Side-chain swaps in a nanobody directed at a Halobacterial output domain-containing protein

The target was a Halobacterial output domain-containing protein from Methanomicrobiales, or possibly one domain of it.

Target sequence: MPKLMKIDRDVQEAMKERVREVVTVDAPYERIREALWDLGFQAKEDKPALALWENPEYELFLMIHVNPETGLLQNYDVRTFEETEGYE

Starting nanobody, numbered sequentially rather than by an antibody scheme: EVQLVESGGGLVQPGGSLRLSCAASGFTVSSYSISWVRQAPGKGLEWIGRIFSLGSIRYNPSLKSLVTISRDNSKNTLYLQMNSLRAEDTATYYCARKVTKDSDDYYWGQGTTVTVSS

Co-folded model of the target and the binder:
């Protein structure tokens, strides 16, 4: 089977780096949300302490932990869709 | 043993809709990414979209407005909803899963044939 529609790994890695540039610990989450929208991410869960974003074009997930009292980012994790697969 | 079985194909008029099924056995559909692919007569393979383990979906941009992929984990089954069908959507439709993480080999179903004709 040809790998049509498979994301180029270099393109995917470049987008991960752009995410790391805009997602800054102790930054206001509202500004991070705007930057993620500009990069093409969509919020799947946007709860007071935990936000889950994805960008299907780049096959990326982004999990963000937010301090609900301050609105500042505590930490984040960016992963590819493939990293969640059941392969060994 | 891994098995994929497509069903739901048939004859449909232009402008119509059809839902295809991909029943999986030998693995849990929610643990792997699975693709829908089609092949029109005399043409090459065209990737329709892929549903990933966590439920996110990536579509072929040229087909995105016409199709919807979904999954029912309790039935270990994927679906492909197709709308506003045209003659060029006539094809055999397959679902496929990679054999291993790092290979280009796939498990394939036998396919189900959709014919769009007046």
């Amino acid at each position: 089977m040809p790998k049509l529609m498979k994301i180029d790994r270099d393109v995917q890695e470049a987008m991960k780096e752009r995410v790391r540039e805009v997602v800054t610990v102790d930054a206001p989450y509202e500004r991070i949300r705007e930057a993620l929208w500009d990069l093409g991410f969509q919020a799947k869960e946007d709860k007071p302490a935990l936000a889950l974003w994805e960008n299907p074009e780049y096959e990326l997930f982004l999990m963000i932990h937010v301090n609900p009292e301050t609105g500042l980012l505590q930490n984040y994790d960016v992963r590819t869709f493939e990293e969640t697969e059941g392969y060994e | 043993e891994v098995q994929l079985v497509e069903s739901g194909g048939g004859l449909v008029q232009p402008g119509g809709s059809l839902r295809l099924s991909c029943a999986a056995s030998g693995f849990t559909v929610s643990s792997y990414s699975i693709s829908w692919v089609r092949q029109a007569p005399g043409k090459g393979l065209e990737w329709i979209g892929r549903i990933f383990s966590l439920g996110s979906i990536r579509y072929n941009p040229s087909l995105k407005s016409l199709v919807t992929i979904s999954r029912d984990n309790s039935k270990n089954t994927l679906y492909l909803q197709m709308n506003s069908l045209r003659a060029e959507d006539t094809a055999t439709y397959y679902c496929a899963r990679k054999v291993t993480k790092d290979s280009d080999d796939y498990y394939w179903g036998q396919g189900t044939t959709v014919t769009v004709s007046s």

All structures and changes in binding described here were predicted by computer, and none was measured in the laboratory.

1. The swap R58K, in CDR2, was predicted to be tolerated, leaving the variant level with the starting design, which remained the reference. Arginine had lain against target E59 and formed a salt bridge with it. Lysine kept the bridge without the packing, suggesting that the positive charge mattered most in this setting.

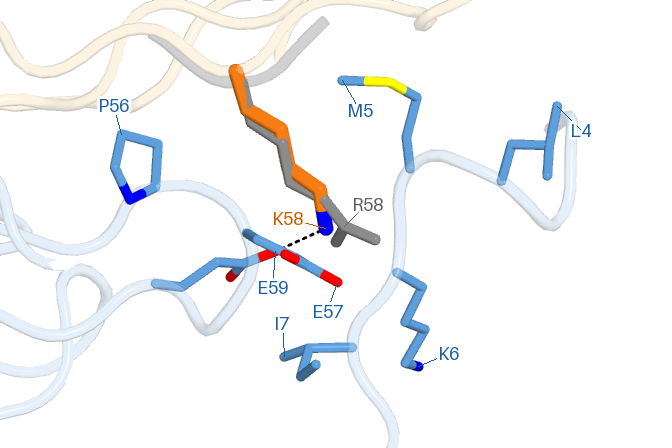
R58K near target E57 and E59, with the old side chain gray, the new one orange and target residues blue. These views use one predicted model apiece and draw its polar contacts as dashes; only those that persist from model to model count as bonds in the text.

2. L54D, also in CDR2, brought a large predicted loss. Leucine had rested against target F61 and T84, whereas the variant could not be placed reliably on the target. A charged carboxylate is costly to remove from water, and was probably a poor substitute for a hydrocarbon beside an aromatic ring.

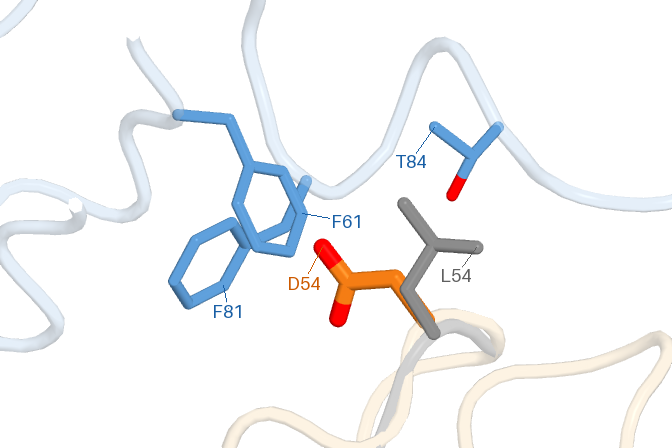
L54D laid onto the earlier design's pose, beside target F61, F81 and T84.

3. Combining R58D with V99I in CDR3 put the variant behind in the prediction. Its binding geometry was uncertain. V99 had only grazed target Y87, while R58 had paired with target E59, so placing an acid opposite that glutamate was the likelier cause, although the swaps were not separated.

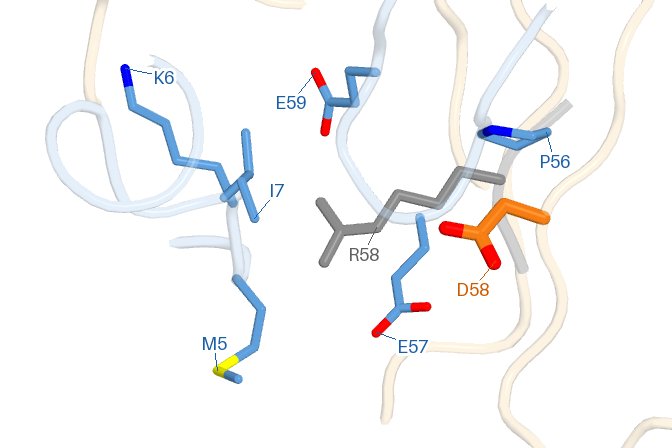
R58D with target P56, E57 and E59.

4. In CDR1, S33D was predicted to be damaging. The serine's backbone had made a hydrogen bond to target E85, and no dependable arrangement emerged with aspartate. Extra bulk and a negative charge so near the glutamate may both have been unfavorable.

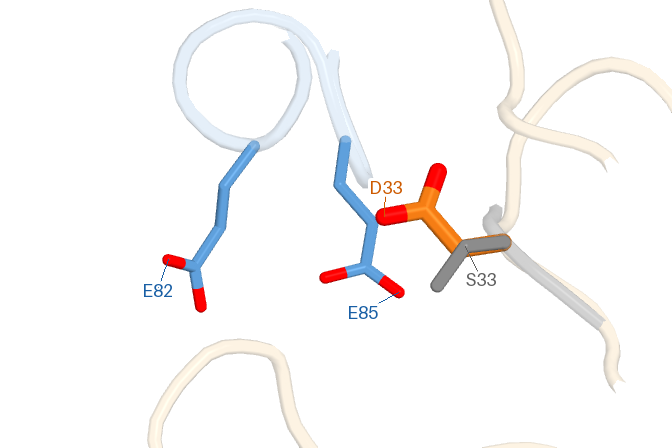
S33D beside target E82 and E85.

5. The CDR2 pair F52Y and R58L gave a predicted loss. F52 had packed against target E59 and F81, sharing E59 with R58, but the new contacts could not be established. Leucine cannot form a salt bridge, and tyrosine adds a hydroxyl that needs room and a partner, so either swap could have been responsible.

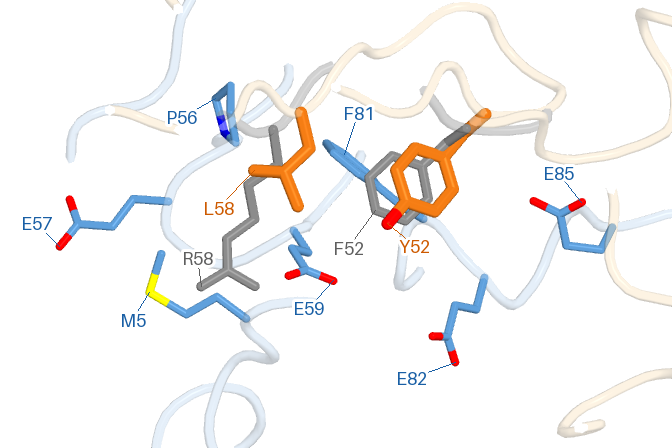
R58L and F52Y among target E57, E59, F81 and E85.

6. Three CDR3 swaps, R97M, D104Q and Y106W, left the prediction essentially unchanged and were not kept. Methionine gave up the arginine's marginal contact with target Y87. Glutamine hydrogen-bonded to target K6, where aspartate had lacked a steady partner, and tryptophan extended the tyrosine's packing from target M1 to M5 as well. Binder R58 gained contacts with target L4 and E57, but binder W108 lost target M1, so gains and losses may have cancelled.

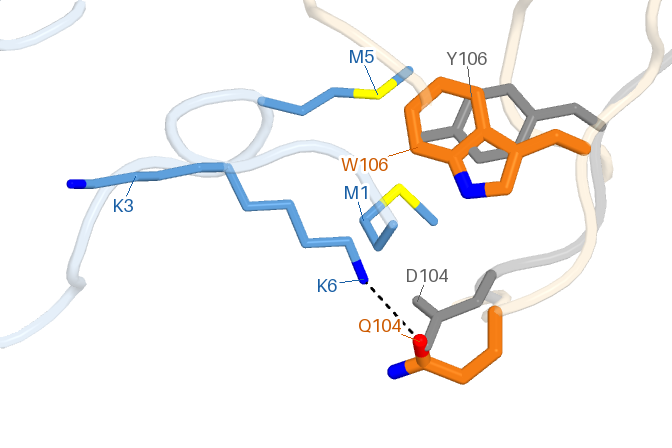
Y106W and D104Q with target M1, K3, M5 and K6.

7. A variant carrying S33T, L54M and S56M came out behind in the prediction. In the reference, S33 had bonded to target E85, L54 had lain on target F61 and T84, and S56 had hydrogen-bonded to target E54 while touching F81. The variant's position was unresolved. Removing the hydroxyl of binder S56 was a plausible cost, but could not be distinguished from the other changes.

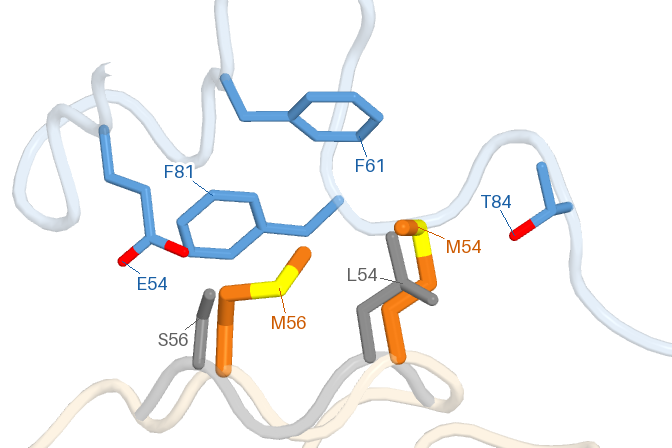
S56M and L54M against target E54, F61, F81 and T84.

8. Together, S31R, S53G and A96K, one in each CDR, were predicted to be damaging. S31 had shared a backbone-to-backbone hydrogen bond with target G86, S53 had leaned on target E85, and A96 had made no consistent contact. Without a trustworthy model of the new complex, the contacts did not identify a cause.

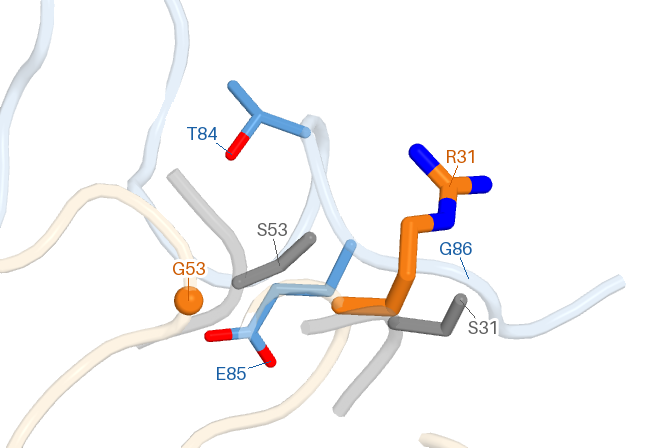
S31R and S53G near target T84, E85 and G86.

9. L54F was predicted to be neutral, and the reference stood. Phenylalanine lay against target F81 instead of the leucine's partners, F61 and T84. New contacts included a salt bridge from binder D102 to target R9, while binder W47 and S56 lost their packing on target L4 and F81, respectively. Taken with L54D, this suggested that hydrophobic character mattered more here than exact shape.

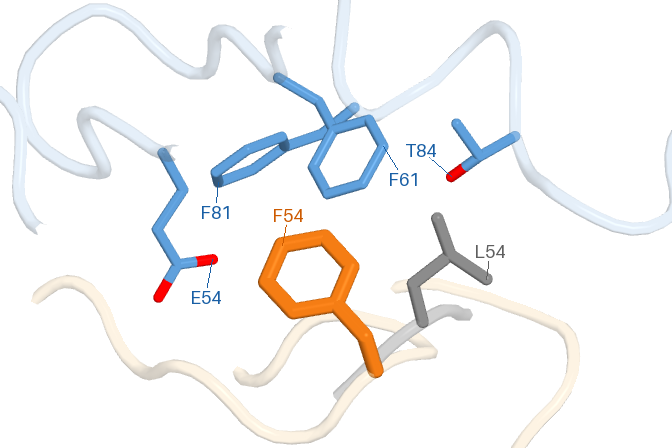
L54F with target E54, F61, F81 and T84.

10. The CDR1 swap Y32I produced a predicted gain, and this variant became the reference. Isoleucine packed against target G86 and Y87, as tyrosine had. Elsewhere, binder R58 gained a hydrogen bond to the backbone of target L4, and binder K98 lost its backbone bond to target Y87. The smaller aliphatic side chain may have fitted the target's C-terminal loop better, although the contacts gave no clear explanation.

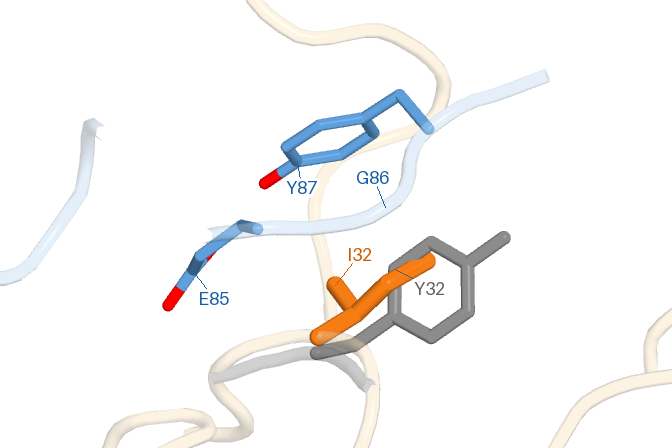
Y32I beside target E85, G86 and Y87.

11. With F52V and K98N, the design fell far behind in the prediction. F52 had covered target E59 and F81, while K98, in CDR3, had formed a salt bridge with target E82 and touched Y87. No reliable complex was obtained. Both an aromatic surface and a complementary charge had been removed, and their separate costs remained unknown.

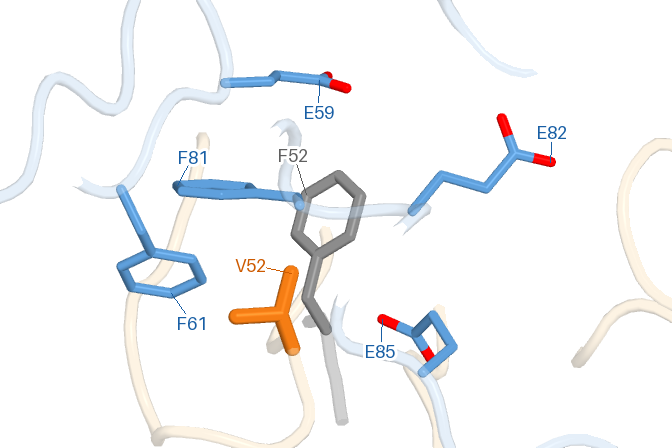
F52V among target E59, F61, F81, E82 and E85.

12. Pairing S35Y in CDR1 with R58K led to a predicted loss. Serine had only brushed target M5, whereas tyrosine pressed against M1 and L4. Lysine retained target E59 but lacked the arginine's hydrogen bonds to the backbone of target L4 and M5 and its packing on P56. The salt bridges from binder K98 and D104 to target E82 and K6 also disappeared. Since R58K alone had been tolerated earlier, either the bulky tyrosine disturbed the interface or arginine had become more valuable in this reference, and possibly both.

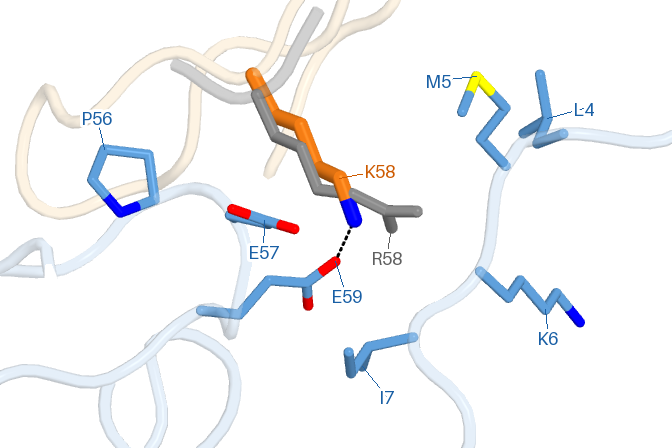
R58K with target L4, M5, P56 and E59.

13. On its own, S31R was predicted to be advantageous and was carried forward. The backbone hydrogen bond with target G86 persisted and no new contact explained the gain, though general attraction to the acidic C-terminal region was possible. The result suggested that the loss in variant 8 arose from the accompanying swaps or the earlier background.

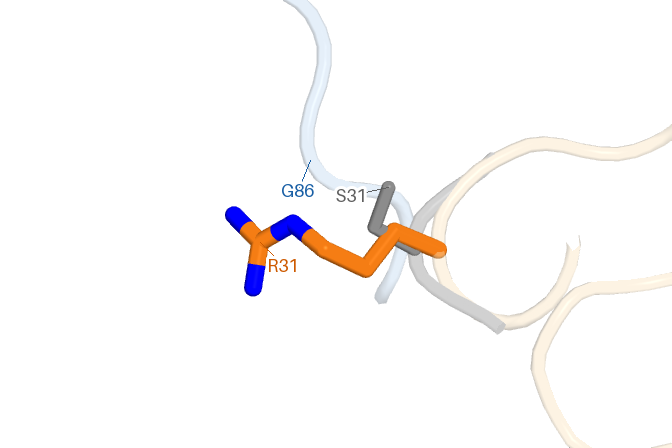
S31R beside target G86.

14. A large predicted loss followed from the reversion R31S combined with R58M and R97M. The variant had no well-defined placement. Reverting position 31 undid a favorable swap, and methionine could reproduce neither the salt bridge from R58 to target E59 nor its bonds to the backbone of target L4 and M5. R97 had scarcely reached target Y87, but a contribution from that position could not be excluded.

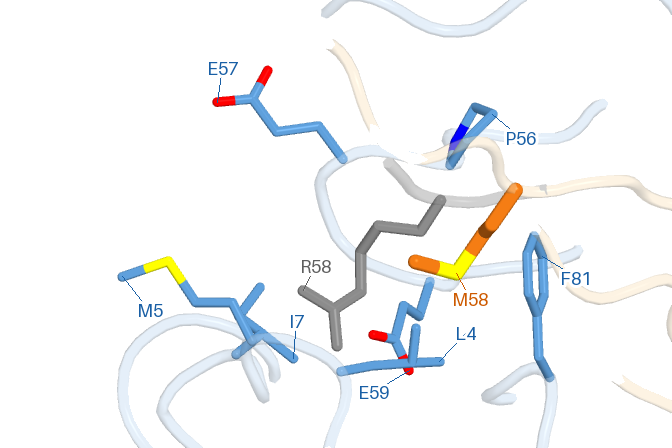
R58M among target L4, M5, P56, E57 and E59.

15. S56Y, R58S and the CDR3 swap T100I were jointly predicted to be severely damaging. Tyrosine kept the contact with target F81 but lost the serine's hydrogen bond to target E54. Serine at position 58 touched target K6 and hydrogen-bonded to E59, replacing the arginine's salt bridge and backbone bonds. Binder R50 also lost its bridge to E59, and framework contacts shifted along the target's N-terminus. Position 100 still only skimmed target Y87, which pointed toward the CDR2 swaps without isolating either.

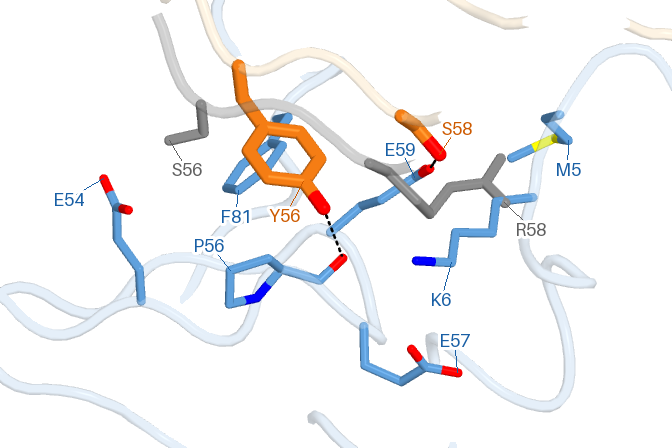
R58S and S56Y near target K6, E54, E59 and F81.

16. The variant with I32V, S56Q and R58N came out far behind in the prediction. Its contacts could not be assigned with confidence. Valine shortened the side chain that had met target G86 and Y87, glutamine lengthened the one bonded to target E54, and asparagine removed the charge facing target E59. The last change echoed other unfavorable variants, although all three may have contributed.

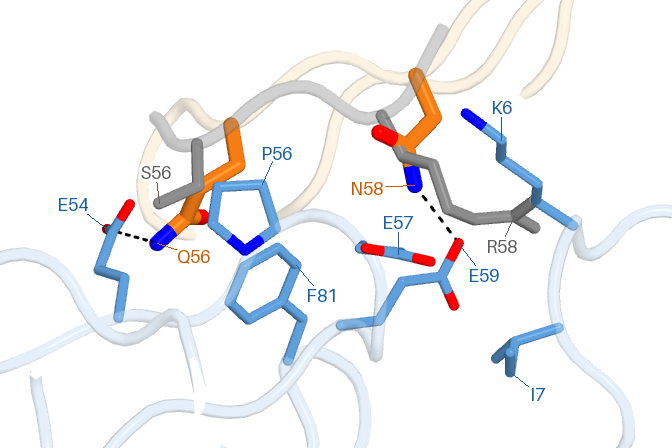
R58N and S56Q with target E54, P56, E57, E59 and F81.

17. The adjacent CDR1 swaps S33G and I34V yielded a predicted gain and entered the reference. Glycine kept the backbone hydrogen bond to target E85 while giving up the serine's side-chain bond, and position 34 had no steady target contact before or after. Binder R50 exchanged its salt bridge with target E59 for one with E85 and hydrogen-bonded to Y87, while binder R31 added a bond to the backbone of target G86. Removing the serine side chain may have made room for R50, though an indirect effect of valine was also possible.

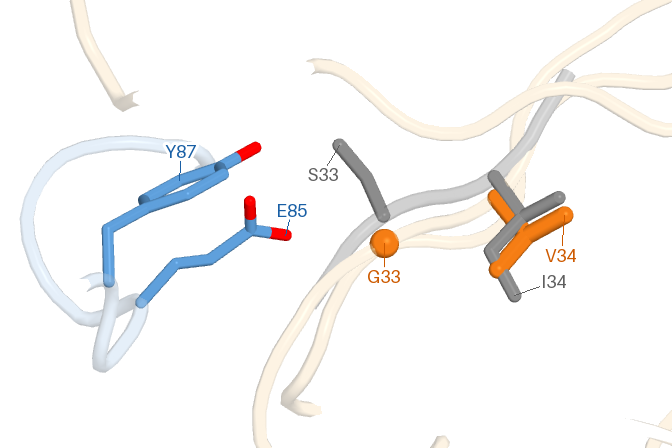
S33G and I34V beside target E85 and Y87.

18. In CDR3, T100G, K101R and Y106I moved the design ahead in the prediction and were retained. Arginine preserved the lysine's packing on target Y87 and added hydrogen bonds to the backbone of target E82 and E85. Position 100 remained at the fringe of Y87, and isoleucine took over the tyrosine's contacts with target M1 and M5. Binder F52 gained contact with target E85, and binder S53 bonded to T84 and E85, while binder V37 and K98 lost some packing. A guanidinium group suits the carbonyls exposed near a helix end, which offered a plausible explanation, but K101R was not tested alone.

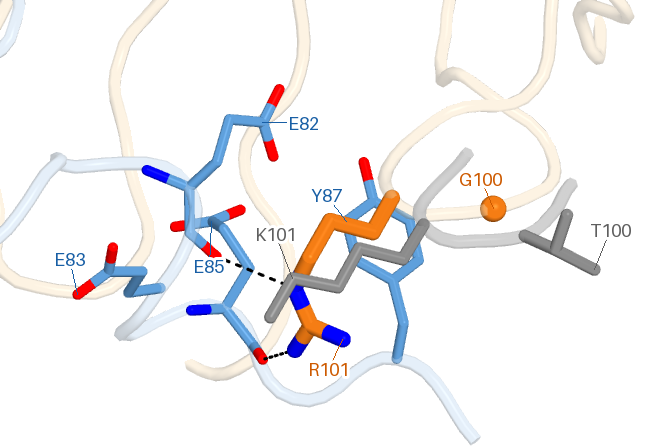
K101R and T100G with target E82, E83, E85 and Y87.

Variant 18 was the best design overall, with a confidently modelled interface and a large predicted gain over the start. It carried S31R, Y32I, S33G, I34V, T100G, K101R and Y106I.

Final sequence: EVQLVESGGGLVQPGGSLRLSCAASGFTVSRIGVSWVRQAPGKGLEWIGRIFSLGSIRYNPSLKSLVTISRDNSKNTLYLQMNSLRAEDTATYYCARKVGRDSDDIYWGQGTTVTVSS

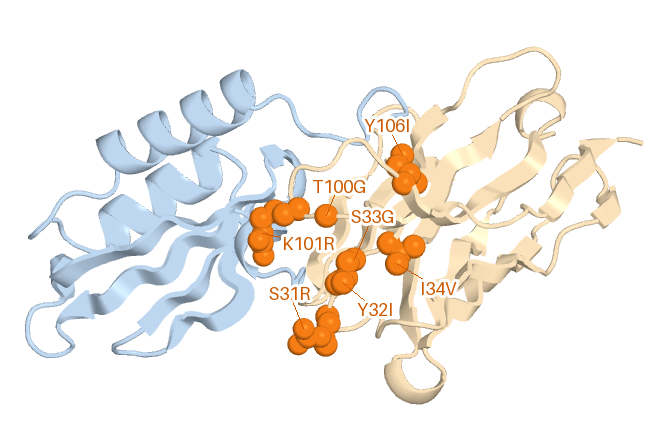
The whole final complex, with the target pale blue, the binder pale orange and side chains that differ from the start as orange spheres.

Overall, the predictions favored a binder that met the target's glutamates with positive charge and its exposed backbone with hydrogen-bond donors. Binder R58 linked target E59 to the backbone of L4 and M5, while binder R50, K98 and R101 engaged the region around target E82 and E85. Along the target's C-terminal loop, the preferred CDR1 had arginine at 31, isoleucine at 32 and, alongside V34, glycine at 33.

Hydrophobic contacts complemented this polar network. The favored designs kept binder F52 against target F81, leucine at binder position 54 against target F61 (with phenylalanine tolerated), and a small hydrogen-bonding serine at binder position 56. Framework V37, L45, W47 and W108, together with binder I106, covered the target's nonpolar N-terminal residues, and binder D104 paired with target K6.

The predictions argued against aspartate at binder positions 33 and 54. They also disfavored every variant lacking a positive charge at 58, and those that replaced F52 or K98 or enlarged S35 or S56, although these cautions rested on swaps made in combination.